The site on this target, a GIY-YIG nuclease family protein from Cetobacterium, posed a mixed chemical problem. It combined a strand's exposed backbone and a few nonpolar side chains with loops rich in lysine and arginine, so a partner had to accommodate both greasy surface and positive charge.

Target sequence: MRDVVELEFKGYRREMAKEKTPLDTSGVFCVYRAAYNSERNSVKLREIIYIGEGENVRDAIVNNEMLEVWKKHLKNGEELCYSYVAVEEGLRKRIEAALIYKHKPILNGNYKRDFPFETISVATKGKNALLMTTFRAETR

Starting design, a 71-residue minibinder: GKTLFVEYLPNEIIIDMIQDREPTEEDKKEIIEFAKEEGLEAFNAGVEILEYFTERDGEEYYAHLVVRRKQ

A model of the two together, with the target as the first chain:
């Protein structure tokens, strides 16, 4: 029986504040479409549309080539928001793939129908809106 | 400024209030009142607090509140 990898997500960061993301090391991030209500200064998290990884998460969020693709998926009045979690280099791609495989974000191309990594069990906490709190991704 | 991120679940509401200074007792009262209003709208019912804590992430401070629909 394998150990459960625990992920404590941090965030959220609105698009206008994404450069303030403090995580500048290896990790995974989630991109949300979110609805902003200016009267209440509140943000509703609607959908995880993309999950990515980087050797520097802040850089990956701020300088991602997919930005225009993410924006195109927004509905009227929505904006992008981000969460992120530190993941060591040795697990980073496997964790990203596991999250994609189980959540199937609409804008991800890889890993939605296959998980070509060693089976892994994951638990999420913290800023984990719309993520499963526990799941297992089996090699496929 | 102050922003409230909200996740709606079938019987819970999770709120993170984010600002550039440490949350005060007044901020705690504010996020709780926000949750009560959201609960009435979403559940047509009162709410009970399941969890409250604060944390820091970089230069931002978070107040985290989880409420559950009252029986």
């Amino acid at each position: 029986m394998r150990d459960v990898v625990e992920l404590e997500f941090k965030g959220y960061r609105r698009e206008m504040a994404k450069e303030k993301t403090p995580l500048d090391t290896s990790g995974v991030f989630c991109v949300y479409r979110a609805a902003y209500n200016s009267e209440r200064n509140s943000v509703k998290l609607r959908e995880i549309i993309y999950i990515g990884e980087g050797e520097n998460v802040r850089d990956a969020i701020v300088n991602n080539e997919m930005l225009e693709v993410w924006k195109k998926h927004l509905k009227n009045g929505e904006e992008l928001c981000y969460s992120y979690v530190a993941v060591e280099e040795g697990l980073r791609k496997r964790i990203e793939a596991a999250l994609i495989y189980k959540h199937k974000p609409i804008l991800n191309g890889n890993y939605k129908r296959d998980f070509p990594f060693e089976t892994i069990s994951v638990a999420t906490k913290g800023k984990n809106a719309l993520l499963m709190t526990t799941f297992r991704a089996e090699t496929r | 400024g102050k922003t409230l991120f909200v996740e709606y679940l079938p019987n819970e509401i999770i709120i993170d209030m984010i600002q550039d200074r440490e949350p005060t007792e007044e901020d705690k009262k504010e996020i709780i009142e926000f949750a009560k209003e959201e609960g009435l709208e979403a559940f047509n019912a009162g709410v009970e607090i399941l969890e409250y804590f604060t944390e820091r992430d970089g230069e931002e401070y978070y107040a985290h509140l989880v409420v559950r629909r009252k029986q």

All structures were computed, and each swap's effect was judged from a model's assessment of the interface, with nothing measured.

At the start, binder L4 and V6 in strand 1 formed backbone hydrogen bonds with target N41, V43 and L45. Binder F5 lay among target Y12, R14, V43 and C81, while acidic side chains reached target R13, R40 and K127. Each round altered the current lead, the best design up to that point.

Round 1 swapped T to I at position 3 in strand 1, where threonine grazed target R14, N41 and V43. The swap was predicted to impair binding and was dropped. Isoleucine rested against those residues and target Y36, and binder E60 gained a salt bridge to target R13, so the contacts did not explain the decline.

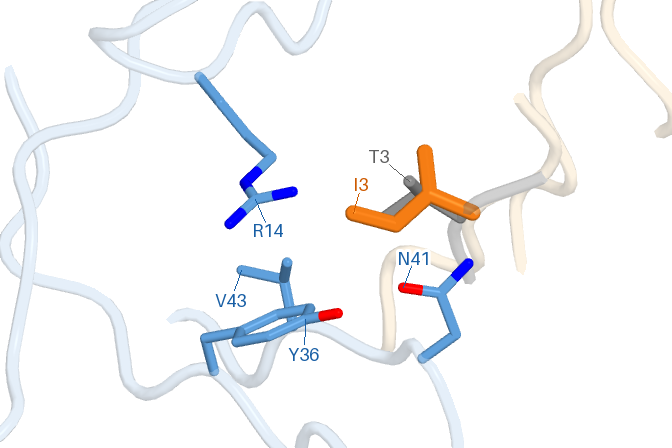
T to I at position 3 beside target R14, Y36, N41 and V43, with the old side chain gray, the new one orange and target residues blue. Here and below, any dashes link polar atoms that lie close in one sampled model; the text counts only contacts that most of the models share.

Round 2 changed E to I at position 37 in helix 1, where glutamate formed a salt bridge with target R40. The variant was a poorer predicted binder and was discarded. Isoleucine hardly reached R40, and the lost charge pairing was the likely cost.

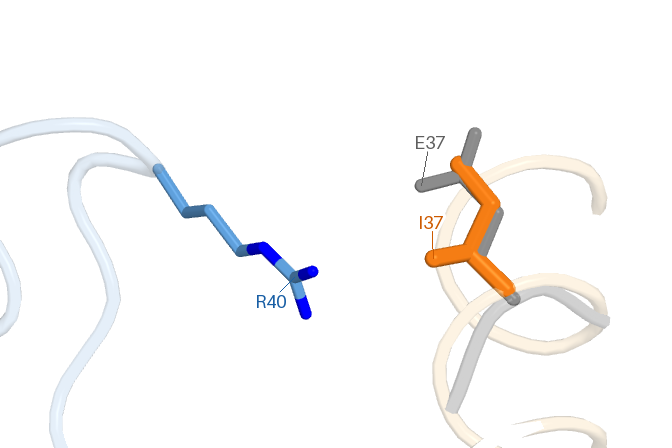
E to I at position 37, with target R40.

Round 3 swapped G to D at position 46, a loop residue with no stable target contact. This was predicted to improve binding, and the variant became the current lead. Aspartate made no lasting contact either, but binder E7 now met target L130, and binder E38 and E60 formed salt bridges with target K44 and R13, respectively. Binder D57 lost its hold on target R13 and P22. Any benefit was probably indirect, perhaps through loop shape or added negative charge near a basic site.

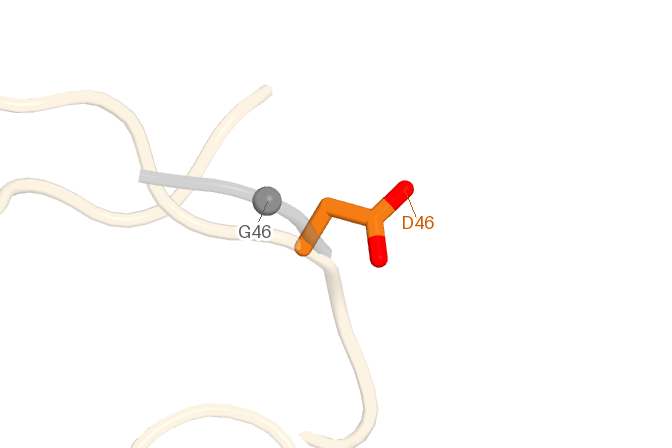
G to D at position 46, with no target residue near enough to draw.

Round 4 exchanged K to R at position 36, a helix 1 residue clear of the target. Predicted binding was essentially unchanged, and the current lead stood. Arginine kept the charge and likewise found no partner.

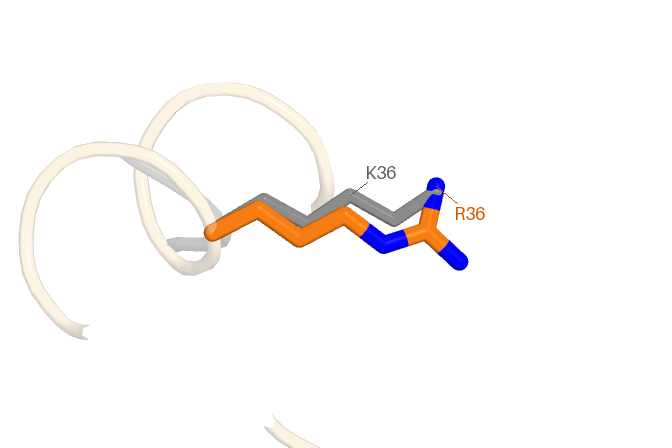
K to R at position 36, with no target residue in range.

Round 5 combined K to S at position 2, I to V at position 18 and E to W at position 38. Loop residue K2 had a backbone hydrogen bond to target N41, I18 in strand 2 brushed target G11 and Y12, and E38 in helix 1 paired with target R40 and K44. The set was predicted to be severely damaging and was rejected. Serine kept the backbone bond, and valine fell out of contact. Tryptophan lay against target R40 and S42, which binder F34 no longer touched. Lost salt bridges and displacement of F34 plausibly outweighed new charge pairs elsewhere, although no swap was isolated.

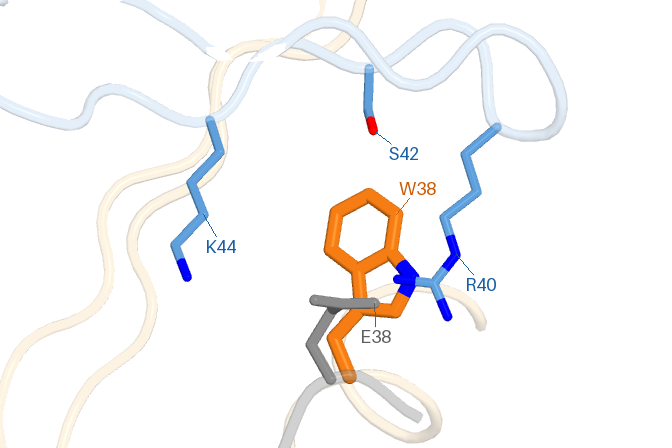
E to W at position 38, with target R40, S42 and K44.

Round 6 introduced N to D at position 11 in a loop, with Y to F at position 62 and R to K at position 69 in strand 4. Only Y62 had steady contact, against target K127. The swaps were predicted to be tolerated but were not kept. Phenylalanine preserved that contact, suggesting that the tyrosine hydroxyl mattered little, and the other positions stayed clear of the target.

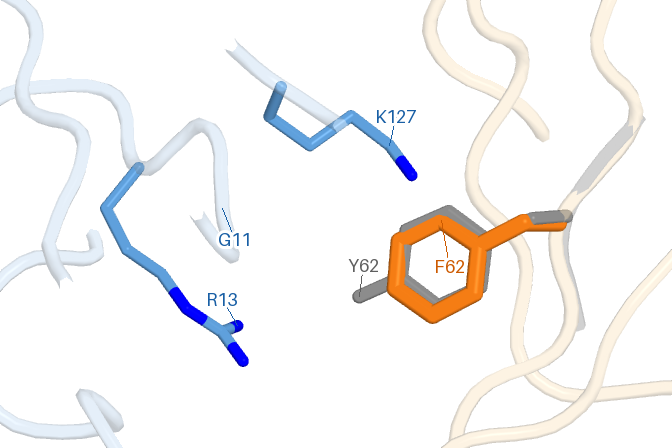
Y to F at position 62, with target G11, R13 and K127.

Round 7 returned to T to I at position 3, now with D46 present and threonine still skimming target R14, N41 and V43. The swap was predicted to be neutral, leaving the current lead in place. Isoleucine sat more closely against those residues, again without evident benefit.

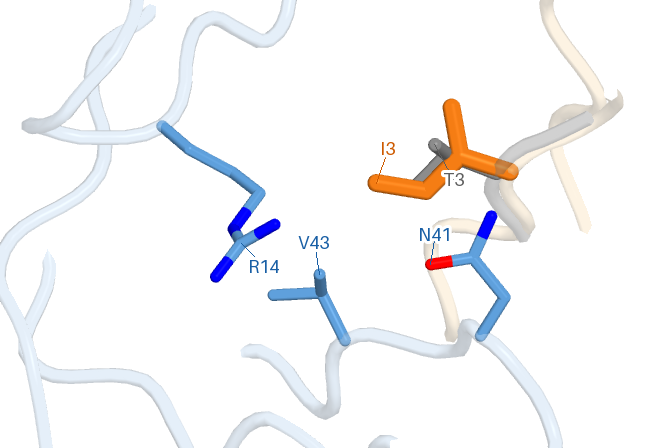
T to I at position 3, with target R14, N41 and V43.

Round 8 joined T to I at position 3 with E to Q at position 7 and H to K at position 64. T3 had the same light contacts, E7 in strand 1 lay against target A129 and L130 and hydrogen-bonded to the L130 backbone, and H64 in strand 4 had no steady partner. The variant was a better predicted binder, and all three swaps were carried forward. Isoleucine nestled in as before, glutamine retained glutamate's contacts, and lysine donated a hydrogen bond to the backbone of target G126. Salt bridges from binder D16 to target K127 and binder E38 to target K44 disappeared. Since isoleucine alone had been neutral, the gain probably involved Q7 or K64, whose effects could not be separated.

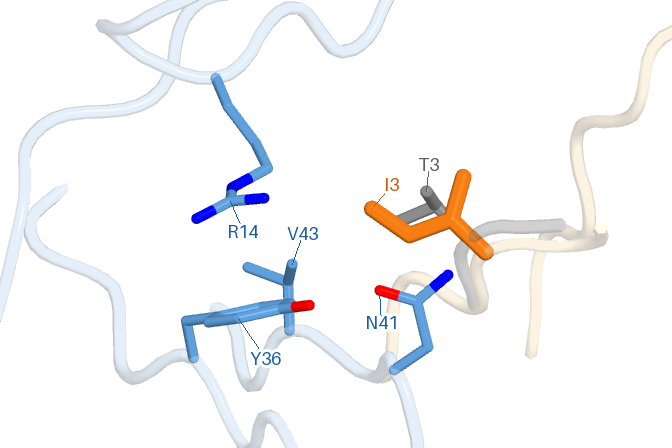
T to I at position 3, with target R14, Y36, N41 and V43.

Round 9 swapped E to I at position 12 in strand 2, where glutamate had no persistent target contact. The swap was predicted to be tolerated and was not adopted. Isoleucine also stayed outside the interface, which probably explained the indifference.

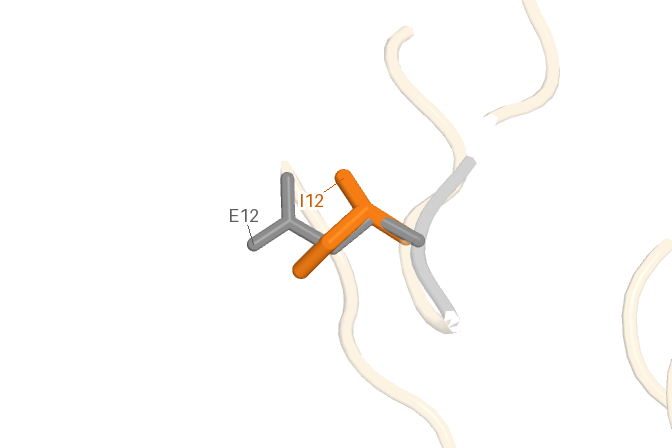
E to I at position 12, with no target residue close enough to show.

Round 10 changed F to Y at position 5 in strand 1, where the ring sat among target Y12, R14, V43, L45 and C81. Predicted binding held level, so phenylalanine stayed. Tyrosine kept the same neighbors, and its hydroxyl apparently fitted without adding anything.

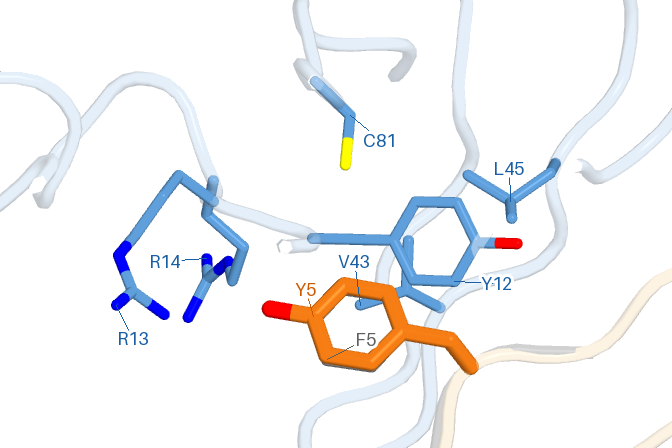
F to Y at position 5, with target Y12, R13, R14, V43, L45 and C81.

Round 11 combined D to E at position 16, E to Q at position 37 and E to D at position 55. D16 in strand 2 touched target Y12 and K127, E37 paired with target R40, and E55 in strand 3 paired with target K127 while lying near the like-charged target E8. The set was predicted to impair binding and was dropped. E16 hydrogen-bonded to Y12 but left K127, Q37 held R40 with only a hydrogen bond, and D55 lost K127 while remaining near E8. Weaker engagement of these basic residues was the likely cause, though no single swap could be blamed.

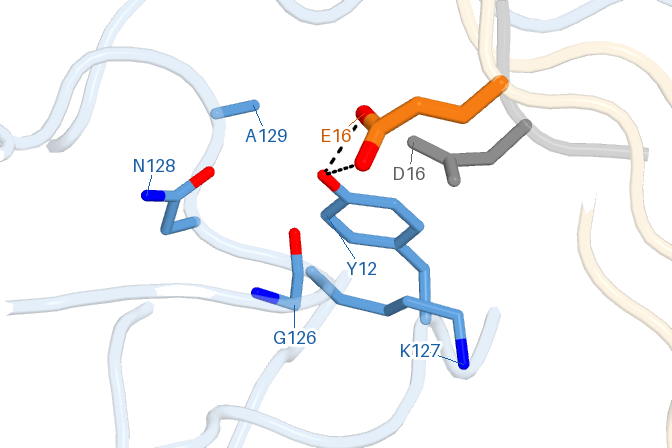
D to E at position 16, with target Y12, G126, K127, N128 and A129.

Round 12 swapped E to W at position 60 in strand 4, where glutamate formed a salt bridge with target R13. This was predicted to be damaging, and glutamate was retained. Tryptophan only grazed the arginine and evidently did not compensate for the lost charge pair.

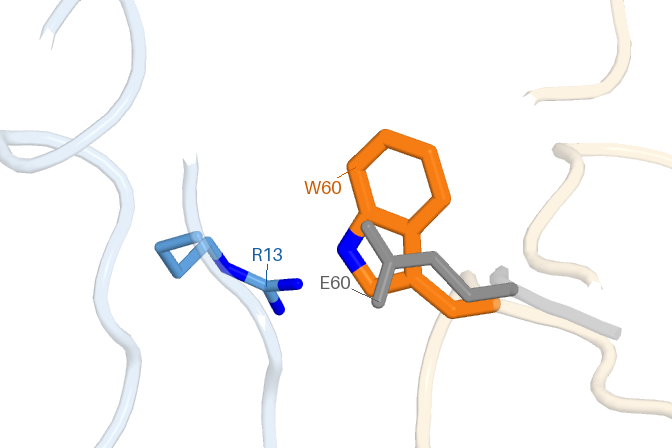
E to W at position 60, with target R13.

Round 13 changed Y to T at position 62, where the ring leaned on target K127. The swap was predicted to be advantageous and entered the current lead. Threonine kept that contact and added a hydrogen bond to K127. Binder I18 also reached target K127 and binder D57 met target K10, while binder I3 left target R14. A small polar side chain may have suited the lysine better than either aromatic ring.

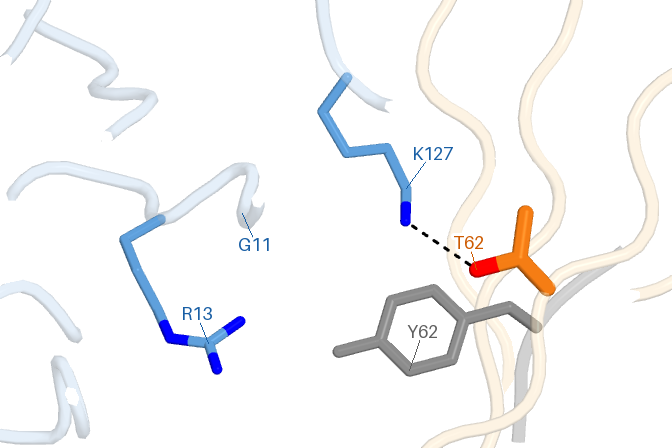
Y to T at position 62, with target G11, R13 and K127.

Round 14 swapped G to A at position 39, a helix 1 residue without steady target contact. It made no appreciable difference to predicted binding and was not kept. Although binder I3 regained target R14, the added methyl group itself found no partner.

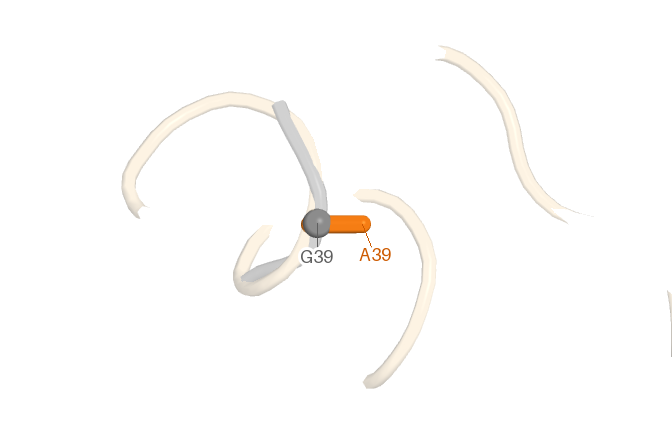
G to A at position 39, with no target residue nearby to draw.

Round 15 changed I to Y at position 3, where isoleucine rested on target N41 and V43. The variant was a comparable predicted binder, and the current lead stood. Tyrosine hydrogen-bonded to target R14 and lay against R14, Y36 and N41, but gave up V43. Binder E38 regained target K44. Once more, extra contact at position 3 brought no clear reward.

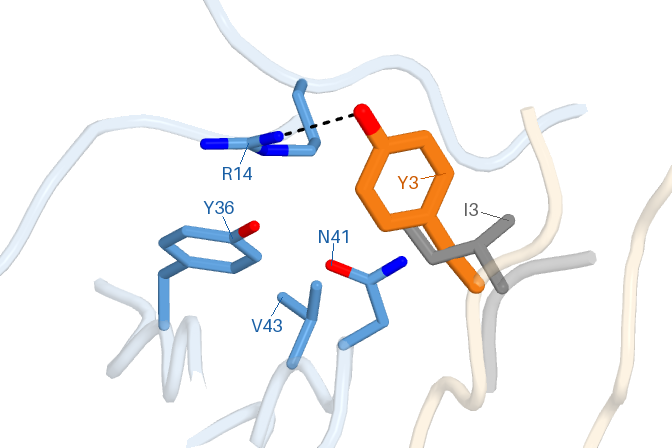
I to Y at position 3, with target R14, Y36, N41 and V43.

Round 16 swapped E to I at position 55, where glutamate now had only its like-charge approach to target E8. The swap was predicted to be tolerated and was not adopted. Isoleucine scarcely met E8, binder I3 again touched target R14, and binder D57 formed a salt bridge with target K10. The removed repulsion had presumably cost little.

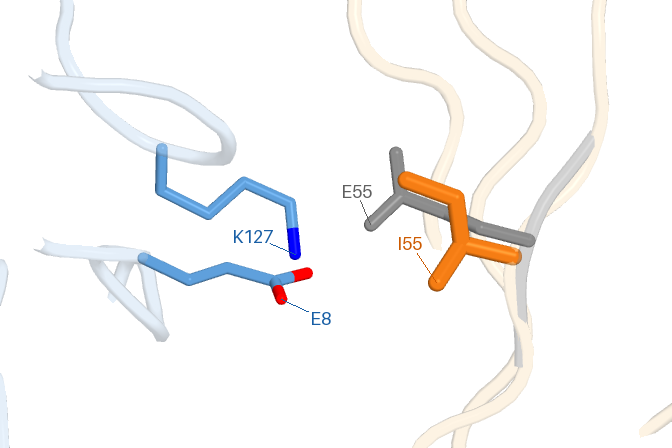
E to I at position 55, with target E8 and K127.

The best design overall came from round 13 and carried I3, Q7, D46, T62 and K64. It was a far better predicted binder than the start, with a confidently modelled interface.

Final design: GKILFVQYLPNEIIIDMIQDREPTEEDKKEIIEFAKEEGLEAFNADVEILEYFTERDGEEYTAKLVVRRKQ

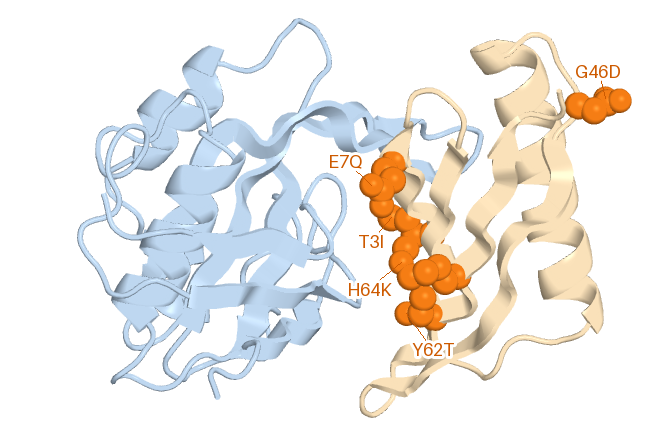
The final complex, with the target pale blue, the binder pale orange and side chains that differ from the start as orange spheres.

For this target, the predictions favored a binder whose L4 and V6 paired backbone to backbone with the target's N41 to L45 strand, with an aromatic ring at position 5 beside target Y12 and V43. They favored acids at binder positions 37 and 60 for target R40 and R13, and probably at 38 alongside binder F34. Near target G126 to L130, they favored a small hydrogen-bonding residue at binder position 62 and, less certainly, glutamine at 7 and lysine at 64. Aspartate at 46 helped without direct contact, whereas extra bulk at 3 offered little on its own. The main thing to avoid was trading an acid paired with a target arginine for a nonpolar side chain.